User: The target is a DUF3052 family protein: MPDNPDHPAGNAAPAPVPSAGYSDVPLAQKLGLRAGQTVRLGNQPANWTQLVGLDMEDLNLVADAPYAFGHWFVRWQADLADGAPDWAGNLVPSGMLWVSWPKKAAKVPGDMSEDAVRSAFLPLGLVDIKVCAIDATWSGLKLVRRKGGRVP

The starting minibinder is: MSVEELLRALIEELREYRRRADQEYADHLDRLIARLEELLARREAGEGVEEELRARAIQVWDFMEFLEDEDEDGIRYIRRRIFELTEEIIRELQ

In silico complex, binder last:
């Protein structure tokens, strides 16, 4: 299993070597983000493009229109509740919505949790299928439209 | 079967599913299994966990429904048993 390269600042460094069995996959790939997608962003951190590794110009950004890939950063449940219907309503049937909130250890003001995200979107017909750390500050939960037709 | 017996059976089927599931969804399955194990232990200790348990059973149902189009044929049978168990748990909890 290769470790991260041990190349401090000031030395020529090789490309990072992926660690076997570890989460070395680029973030865009983990999120399902691809060039050419119709993308809606909400309150993204300033380094979002560096995190995902795609140029904004390679994406079709929208604000109030149907989207195939969404990434919404939220710190407060009140904002979550206010915005969730609009985010859910504009998600194309085969699209995905990532909702991100601060990790507890990051000590960013907020009252979000994974359960809060799930609770806000389940009544709107979106269900969670994947969890992902976005970076040291942000967790993310991937939501997709419920297929429907079968009721428990 | 009691809710506890149904929960133990559900956890066992989810573990079997997990061994065969796409690695993309493995972490989410592990988190669901761990949560159900926690709820079972709390219920056996006498805590009232009916609402949390119902919510988690619905979560399992929705996740299995999502995975239905993603699965290889060889695990369809396990998923059917999971649907049956989650449905019964939800019914027993009303």
């Amino acid at each position: 299993m290769p470790d991260n390269p041990d190349h401090p600042a000031g030395n020529a460094a090789p490309a990072p070597v992926p660690s076997a069995g570890y989460s070395d996959v680029p973030l865009a790939q983990k999120l399902g983000l691809r060039a050419g997608q119709t993308v809606r962003l909400g309150n993204q951190p300033a380094n979002w493009t560096q995190l995902v590794g795609l140029d904004m110009e390679d994406l079709n950004l929208v604000a109030d229109a149907p989207y195939a890939f969404g990434h919404w950063f939220v710190r407060w449940q009140a904002d979550l509740a206010d915005g969730a219907p609009d985010w859910a309503g504009n998600l194309v049937p085969s699209g995905m919505l990532w909702v991100s909130w601060p990790k507890k250890a990051a000590k960013v003001p907020g009252d979000m949790s994974e359960d809060a995200v799930r609770s806000a979107f389940l009544p709107l017909g979106l269900v969670d299928i994947k969890v992902c750390a976005i970076d040291a500050t942000w967790s993310g939960l991937k939501l997709v439209r419920r297929k429907g037709g079968r009721v428990p | 079967m009691s809710v506890e017996e149904l929960l133990r059976a559900l956890i066992e089927e989810l573990r079997e599913y997990r061994r065969r599931a796409d690695q993309e969804y493995a972490d989410h399955l592990d988190r669901l299994i761990a949560r159900l194990e926690e709820l079972l232990a709390r219920r056996e200790a006498g805590e009232g966990v009916e609402e949390e348990l119902r919510a988690r059973a619905i979560q399992v149902w929705d996740f299995m429904e999502f995975l239905e189009d993603e699965d290889e044929d060889g695990i369809r049978y396990i998923r059917r048993r999971i649907f049956e168990l989650t449905e019964e748990i939800i019914r027993e909890l009303q």

Model: All structures and outcomes here are computed predictions, not experimental measurements.

User: Tell me plainly whether mutating the binder's phenylalanine 63 to methionine and aspartate 69 to threonine helps or harms predicted binding.

Model: Neither, really, so the starting design remains the incumbent, the best so far. Phe63 rests against the target's Ile129, which methionine only grazes, and Thr69 gives up a salt bridge to the target's Lys147. The binder's His28 gains contact with the target's Val131, which may offset those losses.

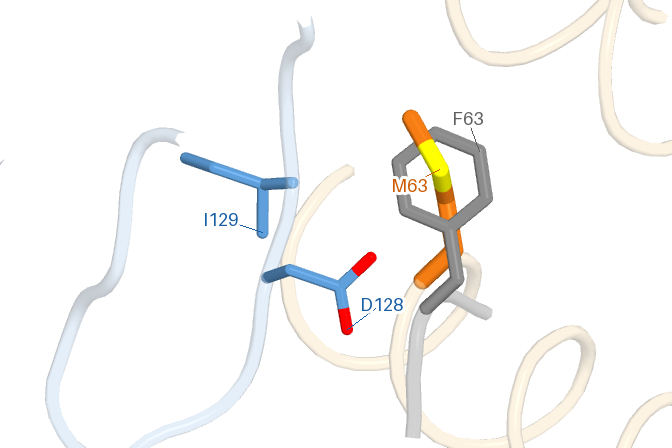
Phenylalanine 63 to methionine, with the old side chain gray, the new one orange, and the target's Asp128 and Ile129 blue. These views use one predicted model apiece and draw its polar contacts as dashes; the discussion ignores those that don't recur across predictions.

User: Do aspartate 62 to asparagine and arginine 80 to glutamate tend to improve or spoil modelled binding?

Model: They tend to improve it, and this variant becomes the incumbent. Asn62 still lies against the target's Val127, and trades a salt bridge with the target's Arg146 for a hydrogen bond. On the binder's fourth helix, Arg80 has no lasting contact, whereas Glu80 pairs with the target's Arg150. An acid plausibly suits this basic target loop, though neither mutation is tested alone.

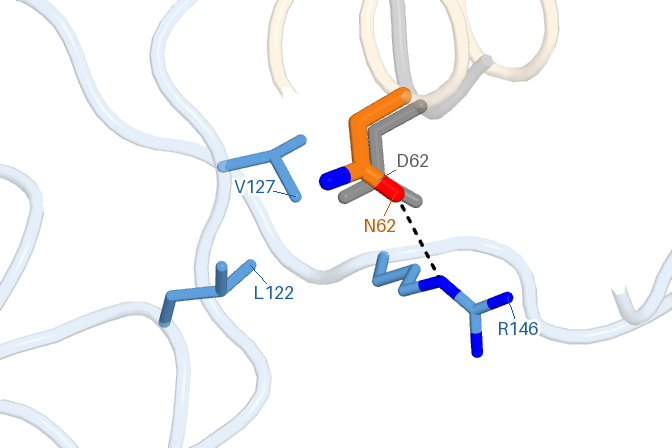
Aspartate 62 to asparagine, beside the target's Leu122, Val127 and Arg146.

User: True or false: glutamine 59 to arginine, glutamate 70 to asparagine and phenylalanine 83 to tryptophan strengthen predicted binding.

Model: False; it gets far weaker, and the variant cannot be placed reliably on the target. In the incumbent, Gln59 touches the target's Arg118 and hydrogen-bonds to its Asp128, while Glu70 brushes the target's Lys147 and Phe83 leans on its Arg150. Arg59 might repel the target's Arg118, but that is only an inference.

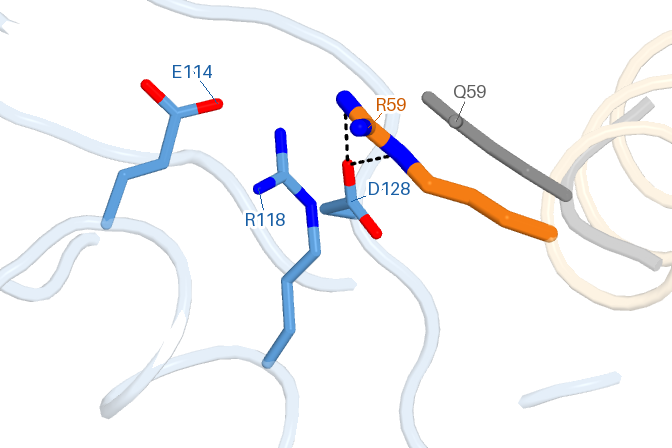
Glutamine 59 to arginine, with the target's Glu114, Arg118 and Asp128.

User: With histidine 28 to tyrosine, phenylalanine 63 to tyrosine and glutamate 72 to proline, is the binder expected to hold on as well as before?

Model: Yes, and even better, so all three carry forward. On the binder's second helix, Tyr28 keeps histidine's hydrogen bond to the target's Asp128, adds one to that residue's backbone and lies against it. Tyr63 covers the target's Ile129 as phenylalanine does, and loop position 72 makes no lasting contact either way. Tyr28's longer reach along the target strand may explain the gain, though the credit cannot be separated.

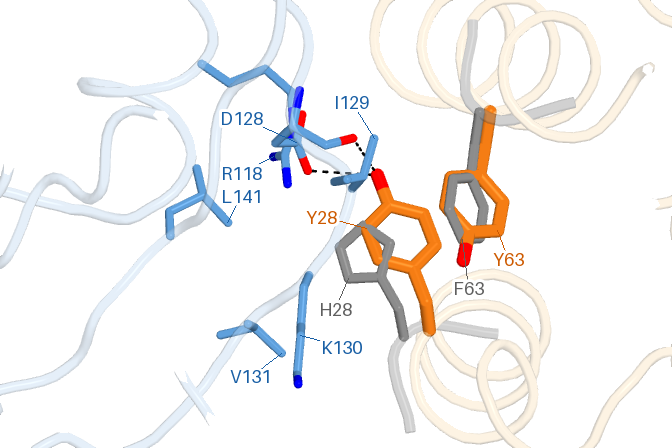
Histidine 28 to tyrosine and phenylalanine 63 to tyrosine, along the target's Asp128, Ile129 and Lys130.

User: Could tryptophan 61 to valine and tyrosine 63 to valine boost predicted affinity?

Model: No, they likely reduce it. Trp61, on the binder's third helix, spans the target's Arg150 and Pro152; valine meets its Arg150 and Val151 instead. Val63 scarcely reaches the target's Ile129, and the binder shifts position. Short branched side chains probably cannot fill the space these rings occupy.

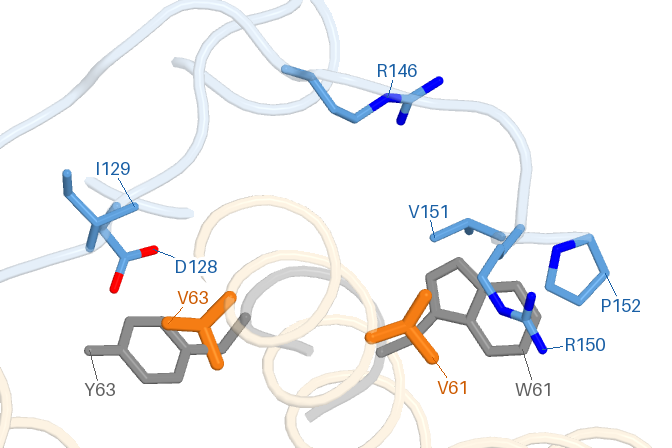
Tryptophan 61 to valine and tyrosine 63 to valine, with the target's Ile129, Arg150, Val151 and Pro152.

User: What's the likely effect of arginine 56 to lysine with phenylalanine 66 to tyrosine?

Model: A predicted loss in binding. Lys56 loses arginine's salt bridge to the target's Asp115 yet stays near its positive Arg118, perhaps leaving the repulsion uncompensated. Tyr66 keeps phenylalanine's contacts with the target's Ile129 and Lys147 and adds its Val144, while the binder's Ile90 leaves the target's Pro152. The lost bridge is a plausible cause.

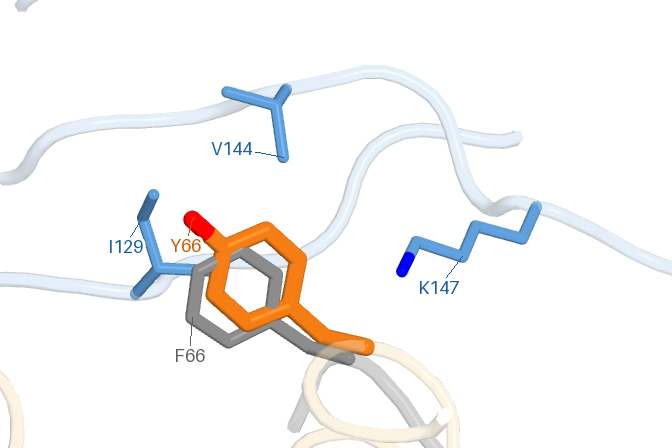
Phenylalanine 66 to tyrosine, beside the target's Ile129, Val144 and Lys147.

User: Tell me plainly whether tryptophan 61 to methionine and glutamate 65 to tyrosine help or harm.

Model: They harm predicted binding. Met61 keeps the target's Pro152 but lets go of its Arg150. Tyr65 settles against the target's Gly149 and Arg150, hydrogen-bonding to the latter's backbone, but forfeits glutamate's salt bridge to the target's Arg146. The binder's Asp69 also parts from the target's Lys147. The new contacts apparently cannot repay these losses.

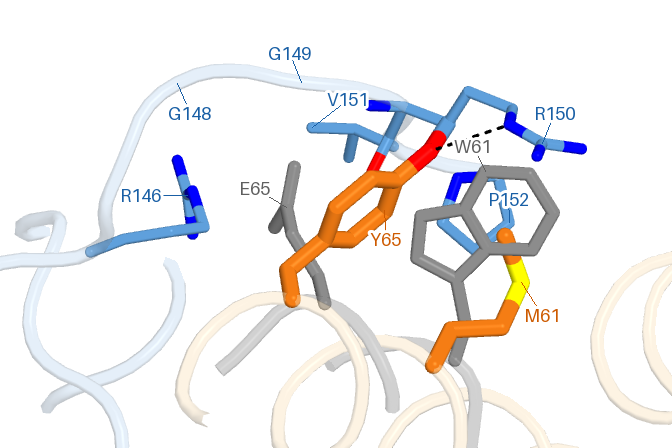
Glutamate 65 to tyrosine and tryptophan 61 to methionine, with the target's Arg146, Gly149, Arg150 and Pro152.

User: Do arginine 56 to lysine, isoleucine 58 to arginine and phenylalanine 66 to tyrosine tend to improve or spoil things?

Model: They tend to spoil modelled binding. Position 58 only skims the target's Leu122 with either side chain. Again Lys56 drops the bridge to the target's Asp115 and Tyr66 gains its Val144, so adding Arg58 does not rescue that pair.

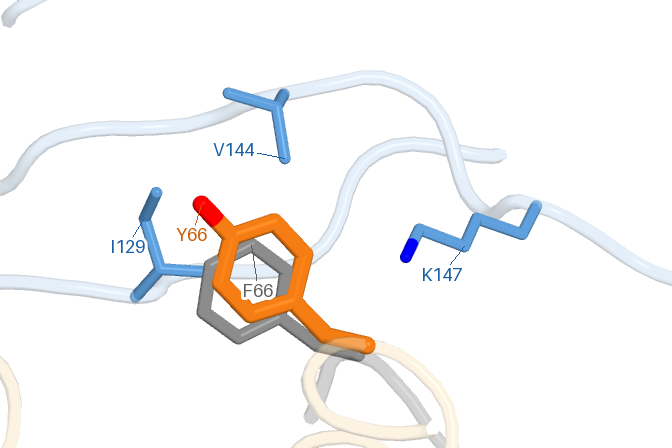
Phenylalanine 66 to tyrosine, near the target's Ile129, Val144 and Lys147.

User: True or false: phenylalanine 66 to leucine and aspartate 69 to arginine strengthen computed binding.

Model: False; it gets much weaker. Leu66 nestles among the target's Val127, Ile129 and Val144 but loses the backbone hydrogen bond to its Lys147. Arg69 abandons the salt bridge to that same lysine and may repel it. Releasing this target loop seems to outweigh the extra hydrophobic contact.

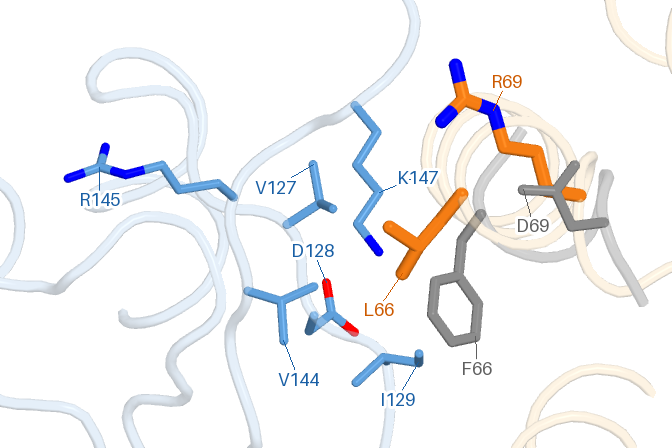
Phenylalanine 66 to leucine and aspartate 69 to arginine, with the target's Val127, Ile129, Val144 and Lys147.

User: With arginine 43 to tyrosine and phenylalanine 66 to tyrosine, does the binder still hold on as well?

Model: Yes, about as well in the prediction, so the incumbent stays. Position 43 has no stable target contact before or after. Tyr66 adds the target's Val144 while the binder's Ile90 loses the target's Pro152, possibly an even trade. This points to Lys56 as the liability in the earlier Tyr66 variants.

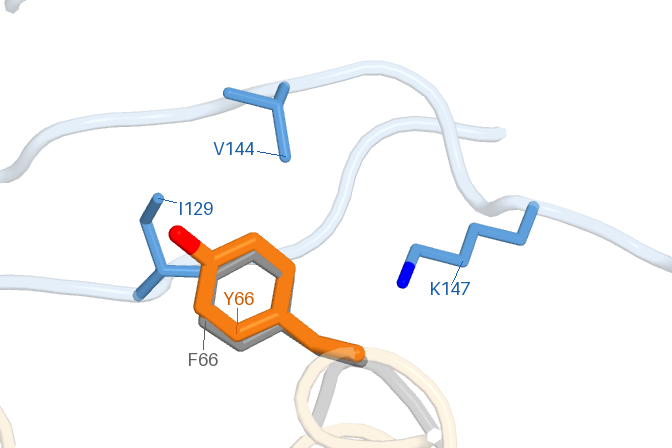
Phenylalanine 66 to tyrosine, shown with the target's Ile129, Val144 and Lys147.

User: Could arginine 31 to histidine and glutamate 65 to serine boost predicted affinity?

Model: No, they likely reduce it sharply. His31 still touches the target's Val131, but offers its Glu114 a hydrogen bond in place of a salt bridge. Ser65 loses the bridge to the target's Arg146 and merely brushes its Gly148. The binder's Asp69 also loses the target's Lys147. Shorter, largely neutral side chains seem poor substitutes for these charged ones.

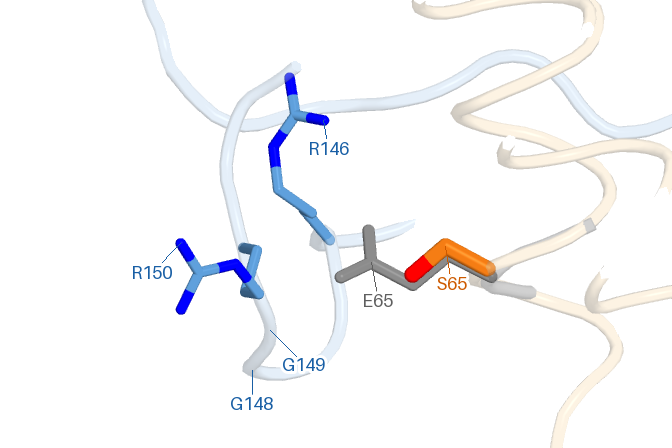
Glutamate 65 to serine, beside the target's Arg146, Gly148, Gly149 and Arg150.

User: What's the likely effect of tryptophan 61 to alanine with phenylalanine 66 to valine?

Model: A large loss in predicted binding. Ala61 touches the target's Val151 in place of its Arg150 and Pro152. Val66 retains the target's Ile129 and the backbone bond to its Lys147, and adds its Val127. Removing tryptophan's broad surface is therefore the likelier cause, although both rings go at once.

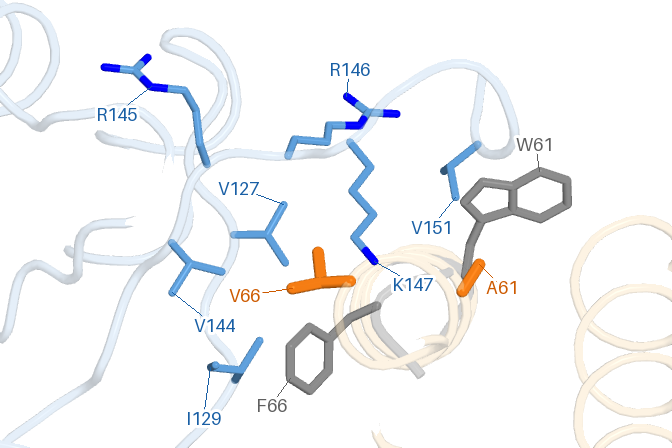
Phenylalanine 66 to valine and tryptophan 61 to alanine, with the target's Val127, Ile129, Lys147 and Val151.

User: Tell me plainly whether tyrosine 28 to aspartate and asparagine 62 to glutamine help or harm.

Model: They harm predicted binding severely, leaving no trustworthy arrangement of the complex. Asp28 would replace a ring that hydrogen-bonds to the target's Asp128 with a like charge, so repulsion is a reasonable guess. Gln62 lengthens a side chain that sits against the target's Val127 and could also contribute.

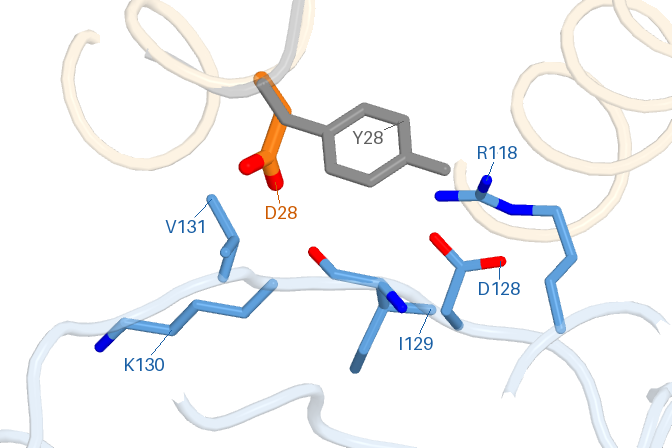
Tyrosine 28 to aspartate, overlaid on the incumbent's pose, with the target's Arg118, Asp128, Ile129 and Lys130.

User: Do arginine 56 to tyrosine and tryptophan 61 to valine tend to improve or spoil modelled binding?

Model: They tend to spoil it badly. Tyr56 leans on the target's Arg118 but sacrifices the bridge to its Asp115, and Val61 again misses its Pro152. The binder's Glu65 and Phe66 also lose their bonds to the target's Arg146 and Lys147. New contacts, including a bridge from the binder's Arg35 to the target's Asp115, apparently cannot compensate.

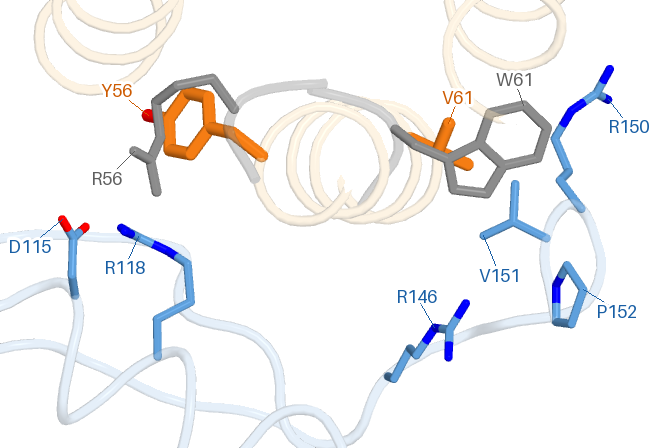
Tryptophan 61 to valine and arginine 56 to tyrosine, with the target's Asp115, Arg118, Arg150 and Pro152.

User: True or false: phenylalanine 66 to tyrosine and aspartate 73 to asparagine strengthen predicted binding.

Model: True, it improves, and this variant becomes the incumbent. Tyr66 covers the target's Val144 as well as its Ile129, though the backbone bond to its Lys147 disappears. Loop position 73 makes no lasting contact in either form. Since Tyr66 brings no gain in its other pairings, Asn73 may matter, but the contacts don't show how.

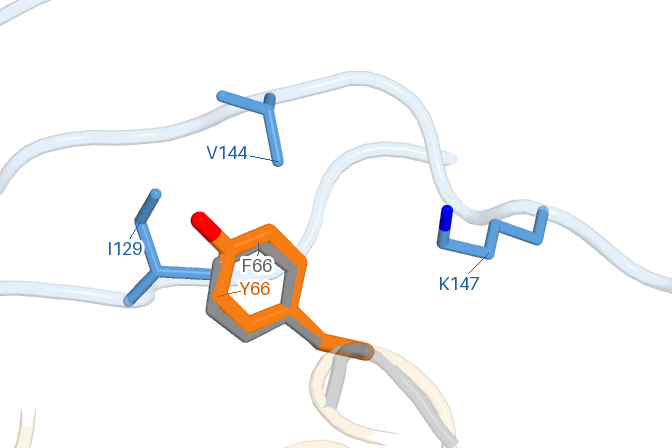
Phenylalanine 66 to tyrosine, alongside the target's Ile129, Val144 and Lys147.

User: With tyrosine 28 to tryptophan and glutamate 65 to valine, does the binder still hold on as well?

Model: No, it is predicted to hold far less well, and its placement is uncertain. Tryptophan is bulkier and lacks the hydroxyl that probably ties Tyr28 to the target's Asp128, while valine cannot replace Glu65's bridge to the target's Arg146. Either could be responsible.

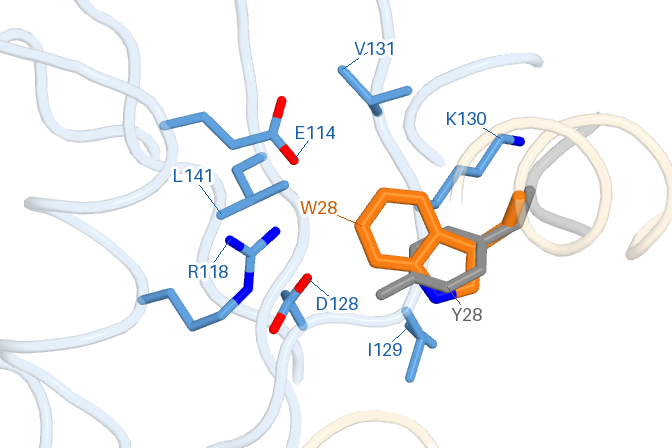
Tyrosine 28 to tryptophan, with the target's Asp128, Ile129, Lys130 and Val131.

User: Could tyrosine 28 to threonine and glutamate 65 to aspartate boost predicted affinity?

Model: No, they likely reduce it. Thr28 hydrogen-bonds to the backbone of the target's Ile129, but loses tyrosine's bonds to the target's Asp128 and its fit along that strand. Asp65 keeps the charge yet hardly reaches the target's Arg146 and Arg150, suggesting that length matters too.

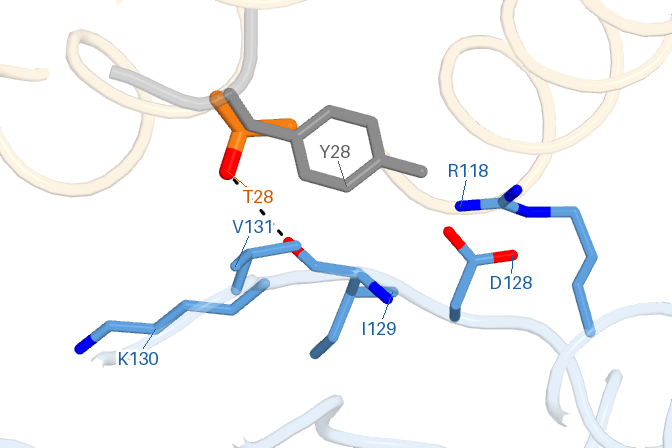
Tyrosine 28 to threonine, beside the target's Asp128, Ile129 and Lys130.

User: Which design is best overall, and what does this target want from a binder?

Model: The best is the last incumbent, predicted to bind far better than the start. It carries histidine 28 to tyrosine, aspartate 62 to asparagine, phenylalanines 63 and 66 to tyrosine, glutamate 72 to proline, aspartate 73 to asparagine and arginine 80 to glutamate.

Its sequence is: MSVEELLRALIEELREYRRRADQEYADYLDRLIARLEELLARREAGEGVEEELRARAIQVWNYMEYLEDEDPNGIRYIRERIFELTEEIIRELQ

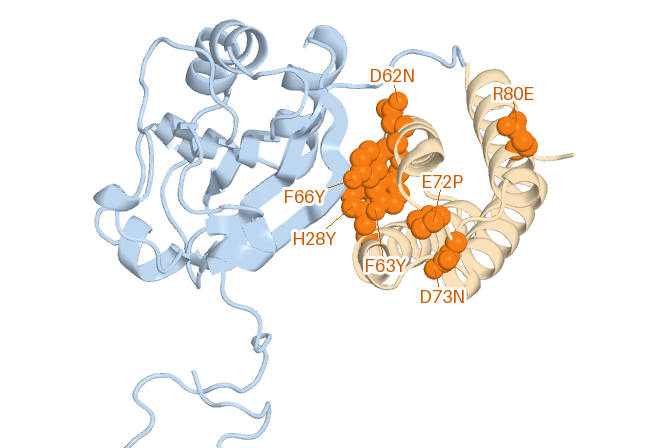
The final complex, with the target pale blue, the binder pale orange and side chains that differ from the start as orange spheres.

Because the mutations come in groups, each position's preference is an inference. The predictions favor an aromatic binder face: Tyr28 hydrogen-bonding to the target's Asp128, rings at 63 and 66 over its Ile129, and Trp61 across its loop from Arg150 to Pro152. Nearby, the binder's neutral Gln59 and Asn62 rest on the target's Arg118 and Val127.

Around that face, they favor long, complementary charged side chains. The binder's Arg31 and Arg56 pair with the target's Glu114 and Asp115. Its Glu65 meets the target's Arg146, its Glu70 the target's Lys147, and its Glu68 and Glu80 the target's Arg150.

They disfavor binders that shrink Trp61, replace Tyr28, Arg31, Arg56 or Glu65 even with similar residues, or put arginine at 59 or 69, facing the target's own positive charges.